An antibody Fv against the small subunit of exodeoxyribonuclease 7

A helical surface crowded with charges of both signs is an awkward thing to bind. Polar groups give up water when they are buried, an acid placed beside a lysine may also land beside a glutamate, and the few leucines and isoleucines lie among long, mobile side chains. That was the problem posed by this site on the bacterial exodeoxyribonuclease 7 small subunit. All structures and binding effects described here were computed, and none was measured.

Target sequence: MTKKKQVSSFEQNLKRLEEISEKLESEEIGLDDAIELFEKGVKLSKSCLATLKNAELKITELKKDLSDFSDDEDDELDE

Starting Fv: VH: QVQLQQPGAELVKPGASVKVSCKASGYTFTSVLMYWVKQRPGQGLEWIGRIYLRYGFINYNQKFKGKATLTVDKSSSTAYMQLSSLTSEDSAVYYCAILDFDIGFGLAYWGQGTSVTVSS VL: DIVMTQSQKFMSTSVGDRVSVTCKASQNVIWDLAWYQQKPGQSPKALIYSADERASGVPDRFTGSGSGTDFTLTISNVQSEDLAEYFCQQDLASLTTFGAGTKLELK

Here is the predicted structure of the unmutated complex.
Amino acid sequence: MTKKKQVSSFEQNLKRLEEISEKLESEEIGLDDAIELFEKGVKLSKSCLATLKNAELKITELKKDLSDFSDDEDDELDE
Amino acid sequence: QVQLQQPGAELVKPGASVKVSCKASGYTFTSVLMYWVKQRPGQGLEWIGRIYLRYGFINYNQKFKGKATLTVDKSSSTAYMQLSSLTSEDSAVYYCAILDFDIGFGLAYWGQGTSVTVSS
Amino acid sequence: DIVMTQSQKFMSTSVGDRVSVTCKASQNVIWDLAWYQQKPGQSPKALIYSADERASGVPDRFTGSGSGTDFTLTISNVQSEDLAEYFCQQDLASLTTFGAGTKLELK
């Protein structure tokens, strides 16, 4: 449940970031408009980074679980 | 909690000026814009302008350039809107409102409004 | 200048109904659209940010949808306290405008 909500919000925020980027690349964008759009982009980017960090932490936990389960993986980790 | 304090009413004469204050309290926000909005009796909301509280950048609705002047006093966390050359069309409720990018992309906090009455 | 059009000035409904308030932008505002509720004698209150994100404390019977130029605020299971005026607002960059409002009335 939480995983599905996180993925949906992440994909939505990425699409929103893409739309901001397209507006920022407009030749008609003024400086004040660009600053505000950039700040909105920074906020969305922070949300996306938080989601990625949570996924990284989960992957690290799964790798530890695999290490605890298999004693013979020590040879593979030295690579 | 963020609170926006505005005076409740101002009675002014045609041709004069009025300065409406909006004091922000409970502030911990670094990316905060103060918006000013006009609402005539029985009518909708009309954007006047906005100001970055920290940086002082100001954007005006073209309709209000020359009518409204926005300022901020950083030391007291108070924003001001001055309306000049008042006419009966300026009689309205004026709100200050805050956009905080950490909350959402909209006006999350609103003052209670200042009723400006221009009487002949 | 971006004009926000709310084609219905008044809407009549009954408690328990589902209503949809529409808002049309004259130009593409992407997802940067907010909805506000205003009850008589009160300041506006934020309902929806970014087209579809409920503000804190807003009941889940309020749902925002749409993107680009066509936006909808849907109120499912209307309650008597939902009698109010509803405004859309685009805030794309430094230019912001409000719709003229839609008053929700109980039959």

Numbering runs sequentially along each chain. Antibody residues are marked VH or VL, and residues without a chain label belong to the target. Each step was built on the running best, initially the starting Fv, and compared with it.

Step 1. VH R50H/VL D91W lowered predicted affinity. VH Arg50, in CDR-H2, had formed a salt bridge with Glu36. VL Asp91, in CDR-L3, had sat near the same glutamate while making a backbone hydrogen bond to Lys40. The variant could not be placed reliably on the target. Histidine is shorter than arginine and mostly neutral, and tryptophan needs far more room than aspartate, so either could have been responsible.

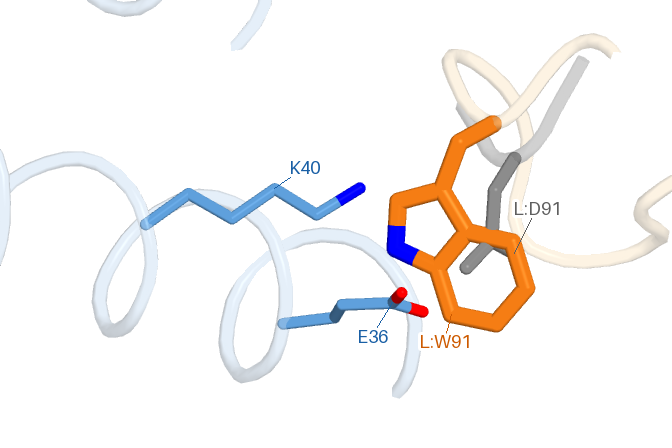
VL D91W near Glu36 and Lys40, with the variant laid onto the earlier pose; in the close-ups the old side chain is gray, the new one orange and target residues blue. Dashes in these pictures mark polar contacts in a single prediction; the text follows the consensus of the predictions, so the two can differ.

Step 2. With VH Y52A/VL D52Q, the modelled interface deteriorated. VH Tyr52 had lain against Glu39 and hydrogen-bonded to it, while VL Asp52, in CDR-L2, had made a hydrogen bond to Gln12 and a salt bridge to Arg16. No dependable binding mode emerged. The pair removed a ring on one side of the site and a charge on the other, and their effects could not be separated.

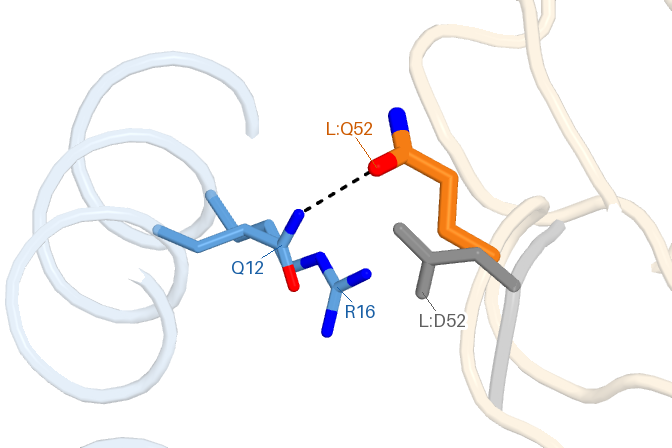
VL D52Q with Gln12 and Arg16.

Step 3. Predicted affinity fell with VH D102S/F105Q, both in CDR-H3. VH Asp102 had only grazed Lys43, but VH Phe105 had rested on Lys40, Lys43 and Leu44. Lysine stems and a leucine make a greasy bed that should suit a ring better than an amide. That made the phenylalanine the likelier loss, although the variant's position was too uncertain to tell.

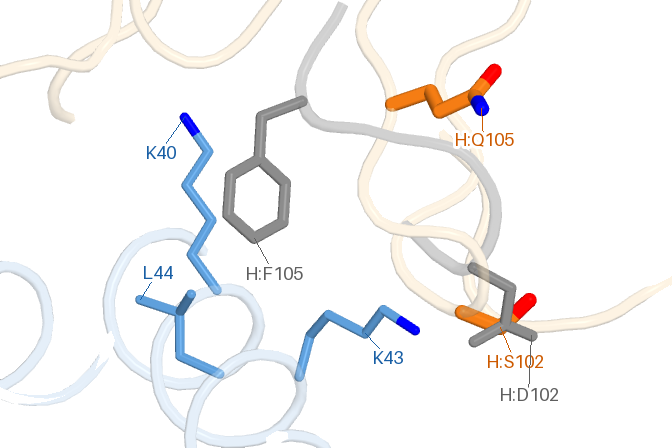
VH D102S/F105Q laid onto the earlier pose, with Lys40, Lys43 and Leu44.

Step 4. VL D91L improved the modelled interface and became the running best. Leucine kept the backbone hydrogen bond to Lys40 and removed the negative charge next to Glu36, while VL Ala93 lost its packing against Asp33. Since leucine made no new contact of its own, relief of repulsion was the most plausible source of the gain.

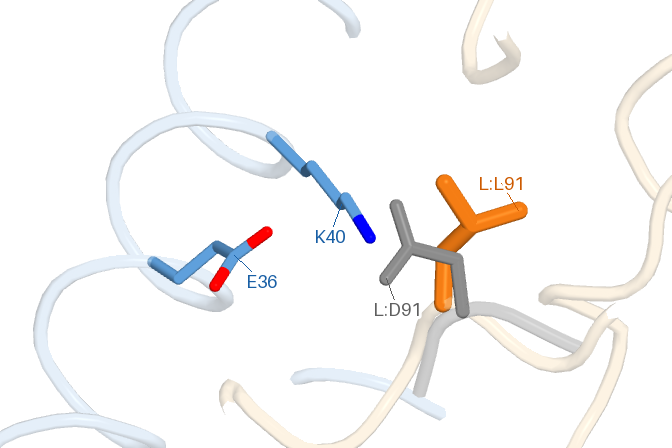
VL D91L with Glu36 and Lys40.

Step 5. VH F105M sent predicted affinity sharply down. The ring had covered Lys40, Lys43 and Leu44, and with methionine there the model no longer settled on a convincing complex. This mutation stood alone and kept the position nonpolar, so hydrophobicity was apparently not enough. The patch seemed to need the flat, rigid face of phenylalanine.

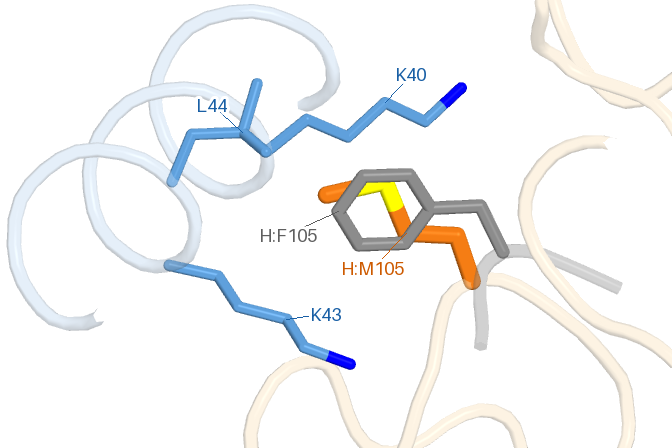
VH F105M with Lys40, Lys43 and Leu44.

Step 6. The modelled interface deteriorated badly with VH D102Q/VL W31Q. In the running best, VH Asp102 formed a salt bridge with Lys43. VL Trp31, in CDR-L1, packed against Arg16, Glu19, Ile20 and Leu44, with hydrogen bonds to Glu19 and the Arg16 backbone. Glutamine could replace neither the charge nor the broad indole surface, and the variant had no trustworthy placement. I suspected the tryptophan most, but it was never changed alone.

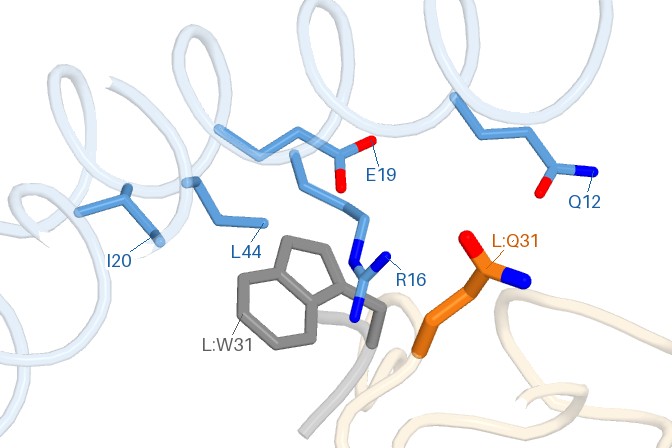
VL W31Q with Gln12, Arg16, Glu19, Ile20 and Leu44.

Step 7. VH F105W/VL L92S produced a large fall in predicted affinity. VH Phe105 had occupied the patch around Leu44, and VL Leu92 had leaned on Lys23 and Leu37. How the variant sat was unresolved. Tryptophan may have been too bulky despite being aromatic, or serine may have left Leu37 without a nonpolar partner.

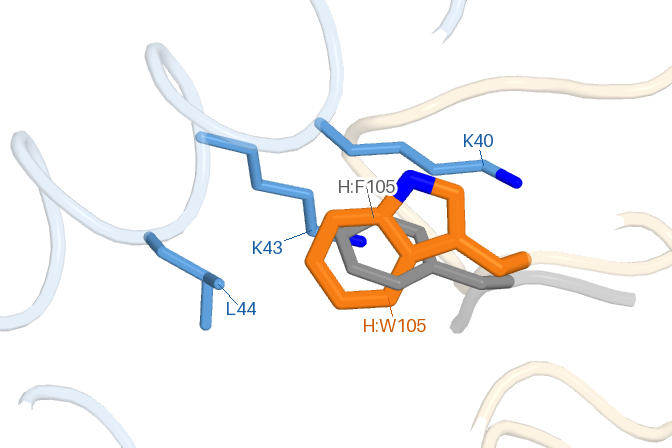
VH F105W with Lys40, Lys43 and Leu44.

Step 8. After VH Y52Q/VL D32M, predicted affinity dropped steeply. VH Tyr52 only brushed Glu39 in the running best, whereas VL Asp32 both packed against Lys40 and formed a salt bridge with it. The variant yielded no credible docking. Leaving that lysine without its counter-charge was a reasonable explanation, though the tyrosine could also have mattered.

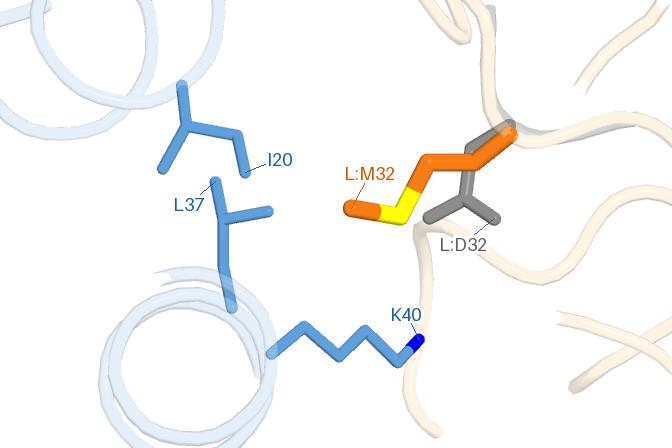
VL D32M with Ile20, Leu37 and Lys40.

Step 9. With VL D52N/A93S, predicted affinity rose, and both mutations were carried forward. VL Asn52 kept the hydrogen bond to Gln12 and replaced the aspartate's salt bridge to Arg16 with a hydrogen bond. VL Ser93, like the alanine, scarcely reached Asp33. Because VL Glu53 already paired with Arg16, a neutral amide may have served without crowding acids together. Neither mutation was isolated, but the charge at VL 52 was evidently dispensable here.

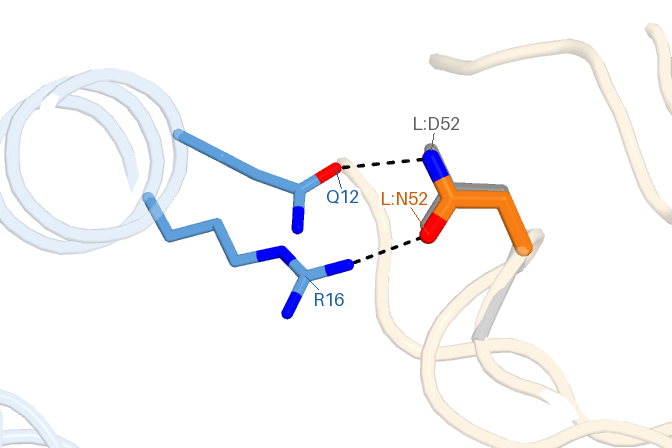
VL D52N with Gln12 and Arg16.

Step 10. VL S94T left predicted affinity about level and was not kept. Threonine preserved the serine's backbone and side-chain hydrogen bonds to Asp33 and added packing against Asp32 and Glu36. Meanwhile VH Phe57 lost contact with Ile35, which may have offset any benefit.

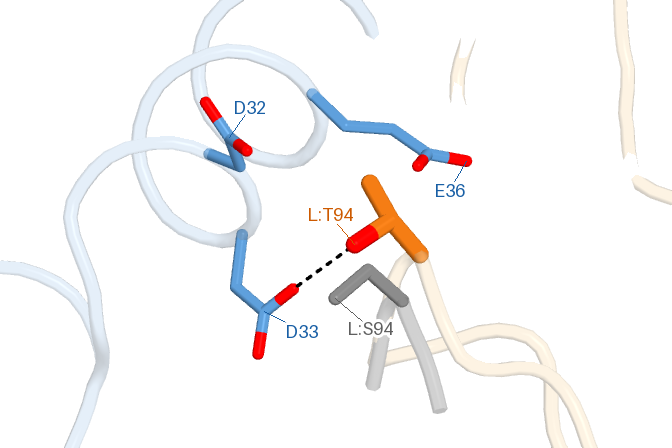
VL S94T with Asp32, Asp33 and Glu36.

Step 11. The modelled interface deteriorated with VL S50D/S94H. VL Asp50 retained the serine's backbone hydrogen bond to Arg16 and added packing and a salt bridge there. VL His94 kept the hydrogen bonds to Asp33 and also touched Asp32. These contacts did not explain the decline, though desolvating another acid near VL Glu53 may have cost more than it returned.

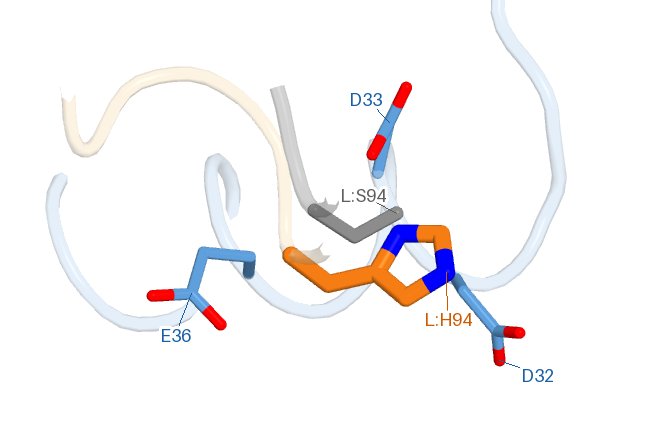
VL S94H with Asp32, Asp33 and Glu36.

Step 12. VH R50E/VL S50N caused predicted affinity to fall a long way. VH Arg50 had paired with Glu36, and VL Ser50 had made a backbone hydrogen bond to Arg16. The variant's orientation could not be established. Reversing the charge would set an acid against Glu36, the kind of pairing removed in step 4, although the asparagine could not be cleared of blame.

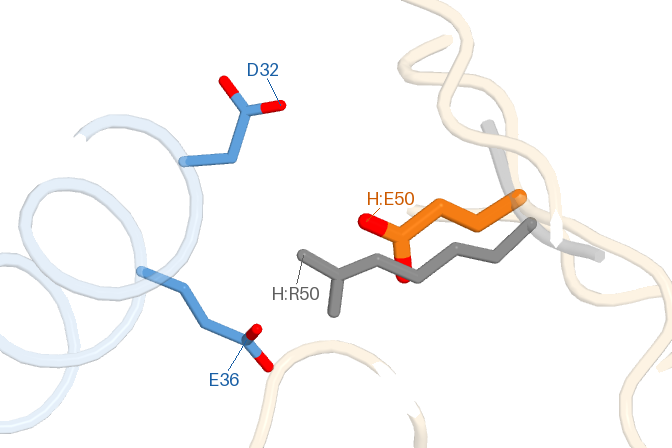
VH R50E laid onto the earlier pose, with Asp32 and Glu36.

Step 13. VH R50Y/VL S93R lowered predicted affinity. VH Tyr50 traded the salt bridge with Glu36 for a hydrogen bond and packing. VL Arg93 packed and formed a salt bridge with Asp33, which serine had hardly reached, and VH Asn59 and VL Ser94 gained packing against Asp32. The new bridge perhaps could not make up for the old one. Every replacement of VH Arg50 had fared worse, though always alongside another mutation.

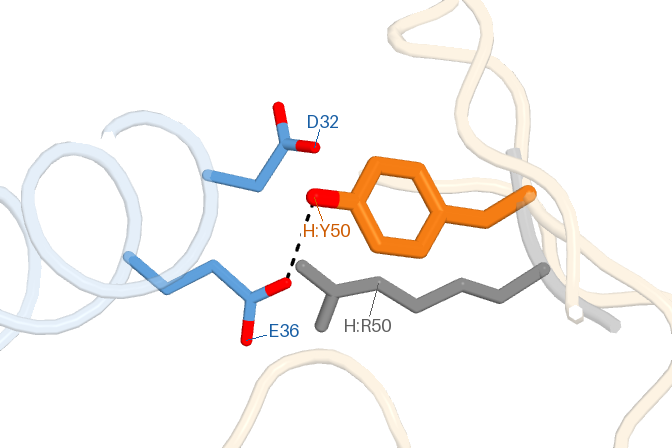
VH R50Y with Asp32 and Glu36.

Step 14. The modelled interface improved with VH F57I/VL E53D, and this variant became the running best. VH Ile57 packed against Asp32, whereas the phenylalanine had touched Ile35. VL Asp53 kept the glutamate's salt bridge with Arg16 and added a hydrogen bond to Gln12. The shorter acid may have been better placed to serve both partners, but the gain belonged to the pair.

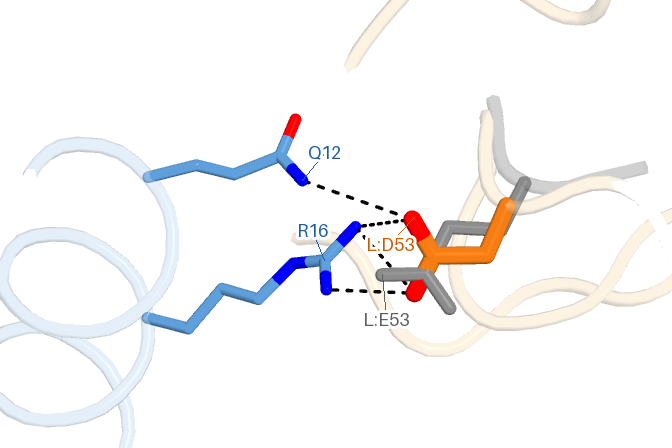
VL E53D with Gln12 and Arg16.

Step 15. Predicted affinity held roughly steady with VL S94A, so serine stayed. Alanine lost the side-chain hydrogen bond to Asp33 but kept the backbone one. Together with the threonine result, this suggested that the hydroxyl contributed little.

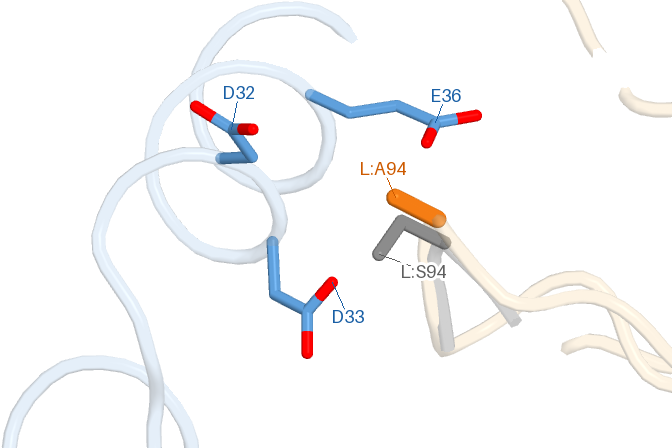
VL S94A with Asp32, Asp33 and Glu36.

Step 16. VH M34I made no appreciable difference to the modelled interface and was set aside. Neither side chain at this CDR-H1 position made a lasting contact with the target, consistent with a neutral exchange of nonpolar residues away from the site.

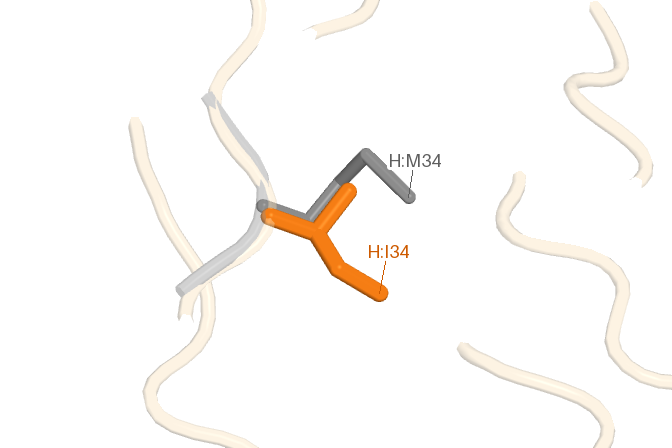
VH M34I, with no target residue close enough to be drawn.

Step 17. With VH Y52W/G56D, predicted affinity was essentially unchanged, and the running best stood. VH Trp52 spread across Ile35, Glu36 and Glu39 but lost the tyrosine's hydrogen bond to Glu39. VH Asp56, like the glycine, had no steady contact. VH Tyr55 gained packing against Glu39, while VH Ile57 lost Asp32 and VH Phe101 lost Glu36, so the gains and losses appeared to cancel.

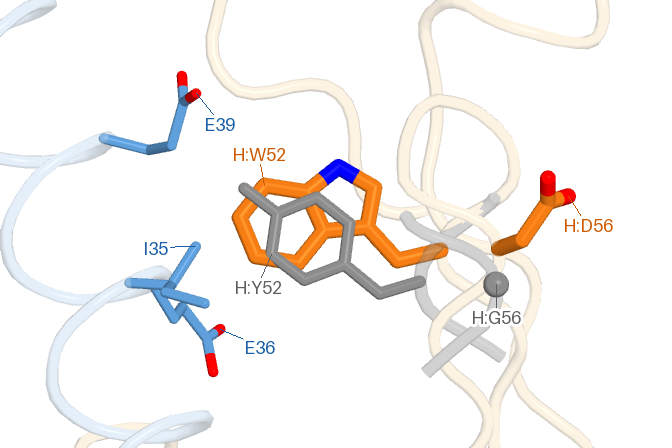
VH Y52W/G56D with Ile35, Glu36 and Glu39.

The best design overall came from step 14 and carried VH F57I and VL D52N/E53D/D91L/A93S. Its predicted affinity was far above that of the starting Fv, and its interface was modelled with moderate confidence.

Final Fv: VH: QVQLQQPGAELVKPGASVKVSCKASGYTFTSVLMYWVKQRPGQGLEWIGRIYLRYGIINYNQKFKGKATLTVDKSSSTAYMQLSSLTSEDSAVYYCAILDFDIGFGLAYWGQGTSVTVSS VL: DIVMTQSQKFMSTSVGDRVSVTCKASQNVIWDLAWYQQKPGQSPKALIYSANDRASGVPDRFTGSGSGTDFTLTISNVQSEDLAEYFCQQLLSSLTTFGAGTKLELK

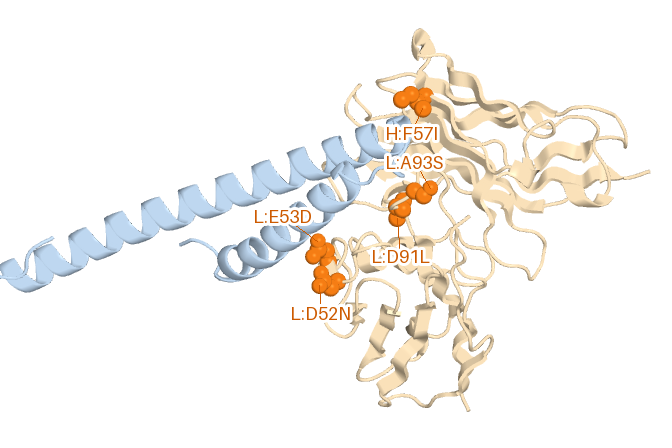
The final complex, with the target pale blue, the binder pale orange and side chains that differ from the start as orange spheres.

For this target, the predictions favored nonpolar anchors surrounded by well-placed charges. The clearest anchor was phenylalanine at VH 105, over Lys40, Lys43 and Leu44, where even methionine fell far short. Evidence from paired mutations also supported keeping VL Trp31 against Arg16, Ile20 and Leu44, VL Leu92 against Leu37, VL Asp32 opposite Lys40 and VH Arg50 opposite Glu36. An aromatic ring suited VH 52 near Glu39.

Beside Glu36, the models preferred neutral leucine to an acid at VL 91. Around Gln12 and Arg16 they favored VL Asn52 and Asp53, each introduced with a partner mutation, while VL 94 accepted serine, threonine or alanine about equally. The predictions argued against placing acids near Glu36, trading the anchors for polar residues, and assuming that an added salt bridge will pay for itself.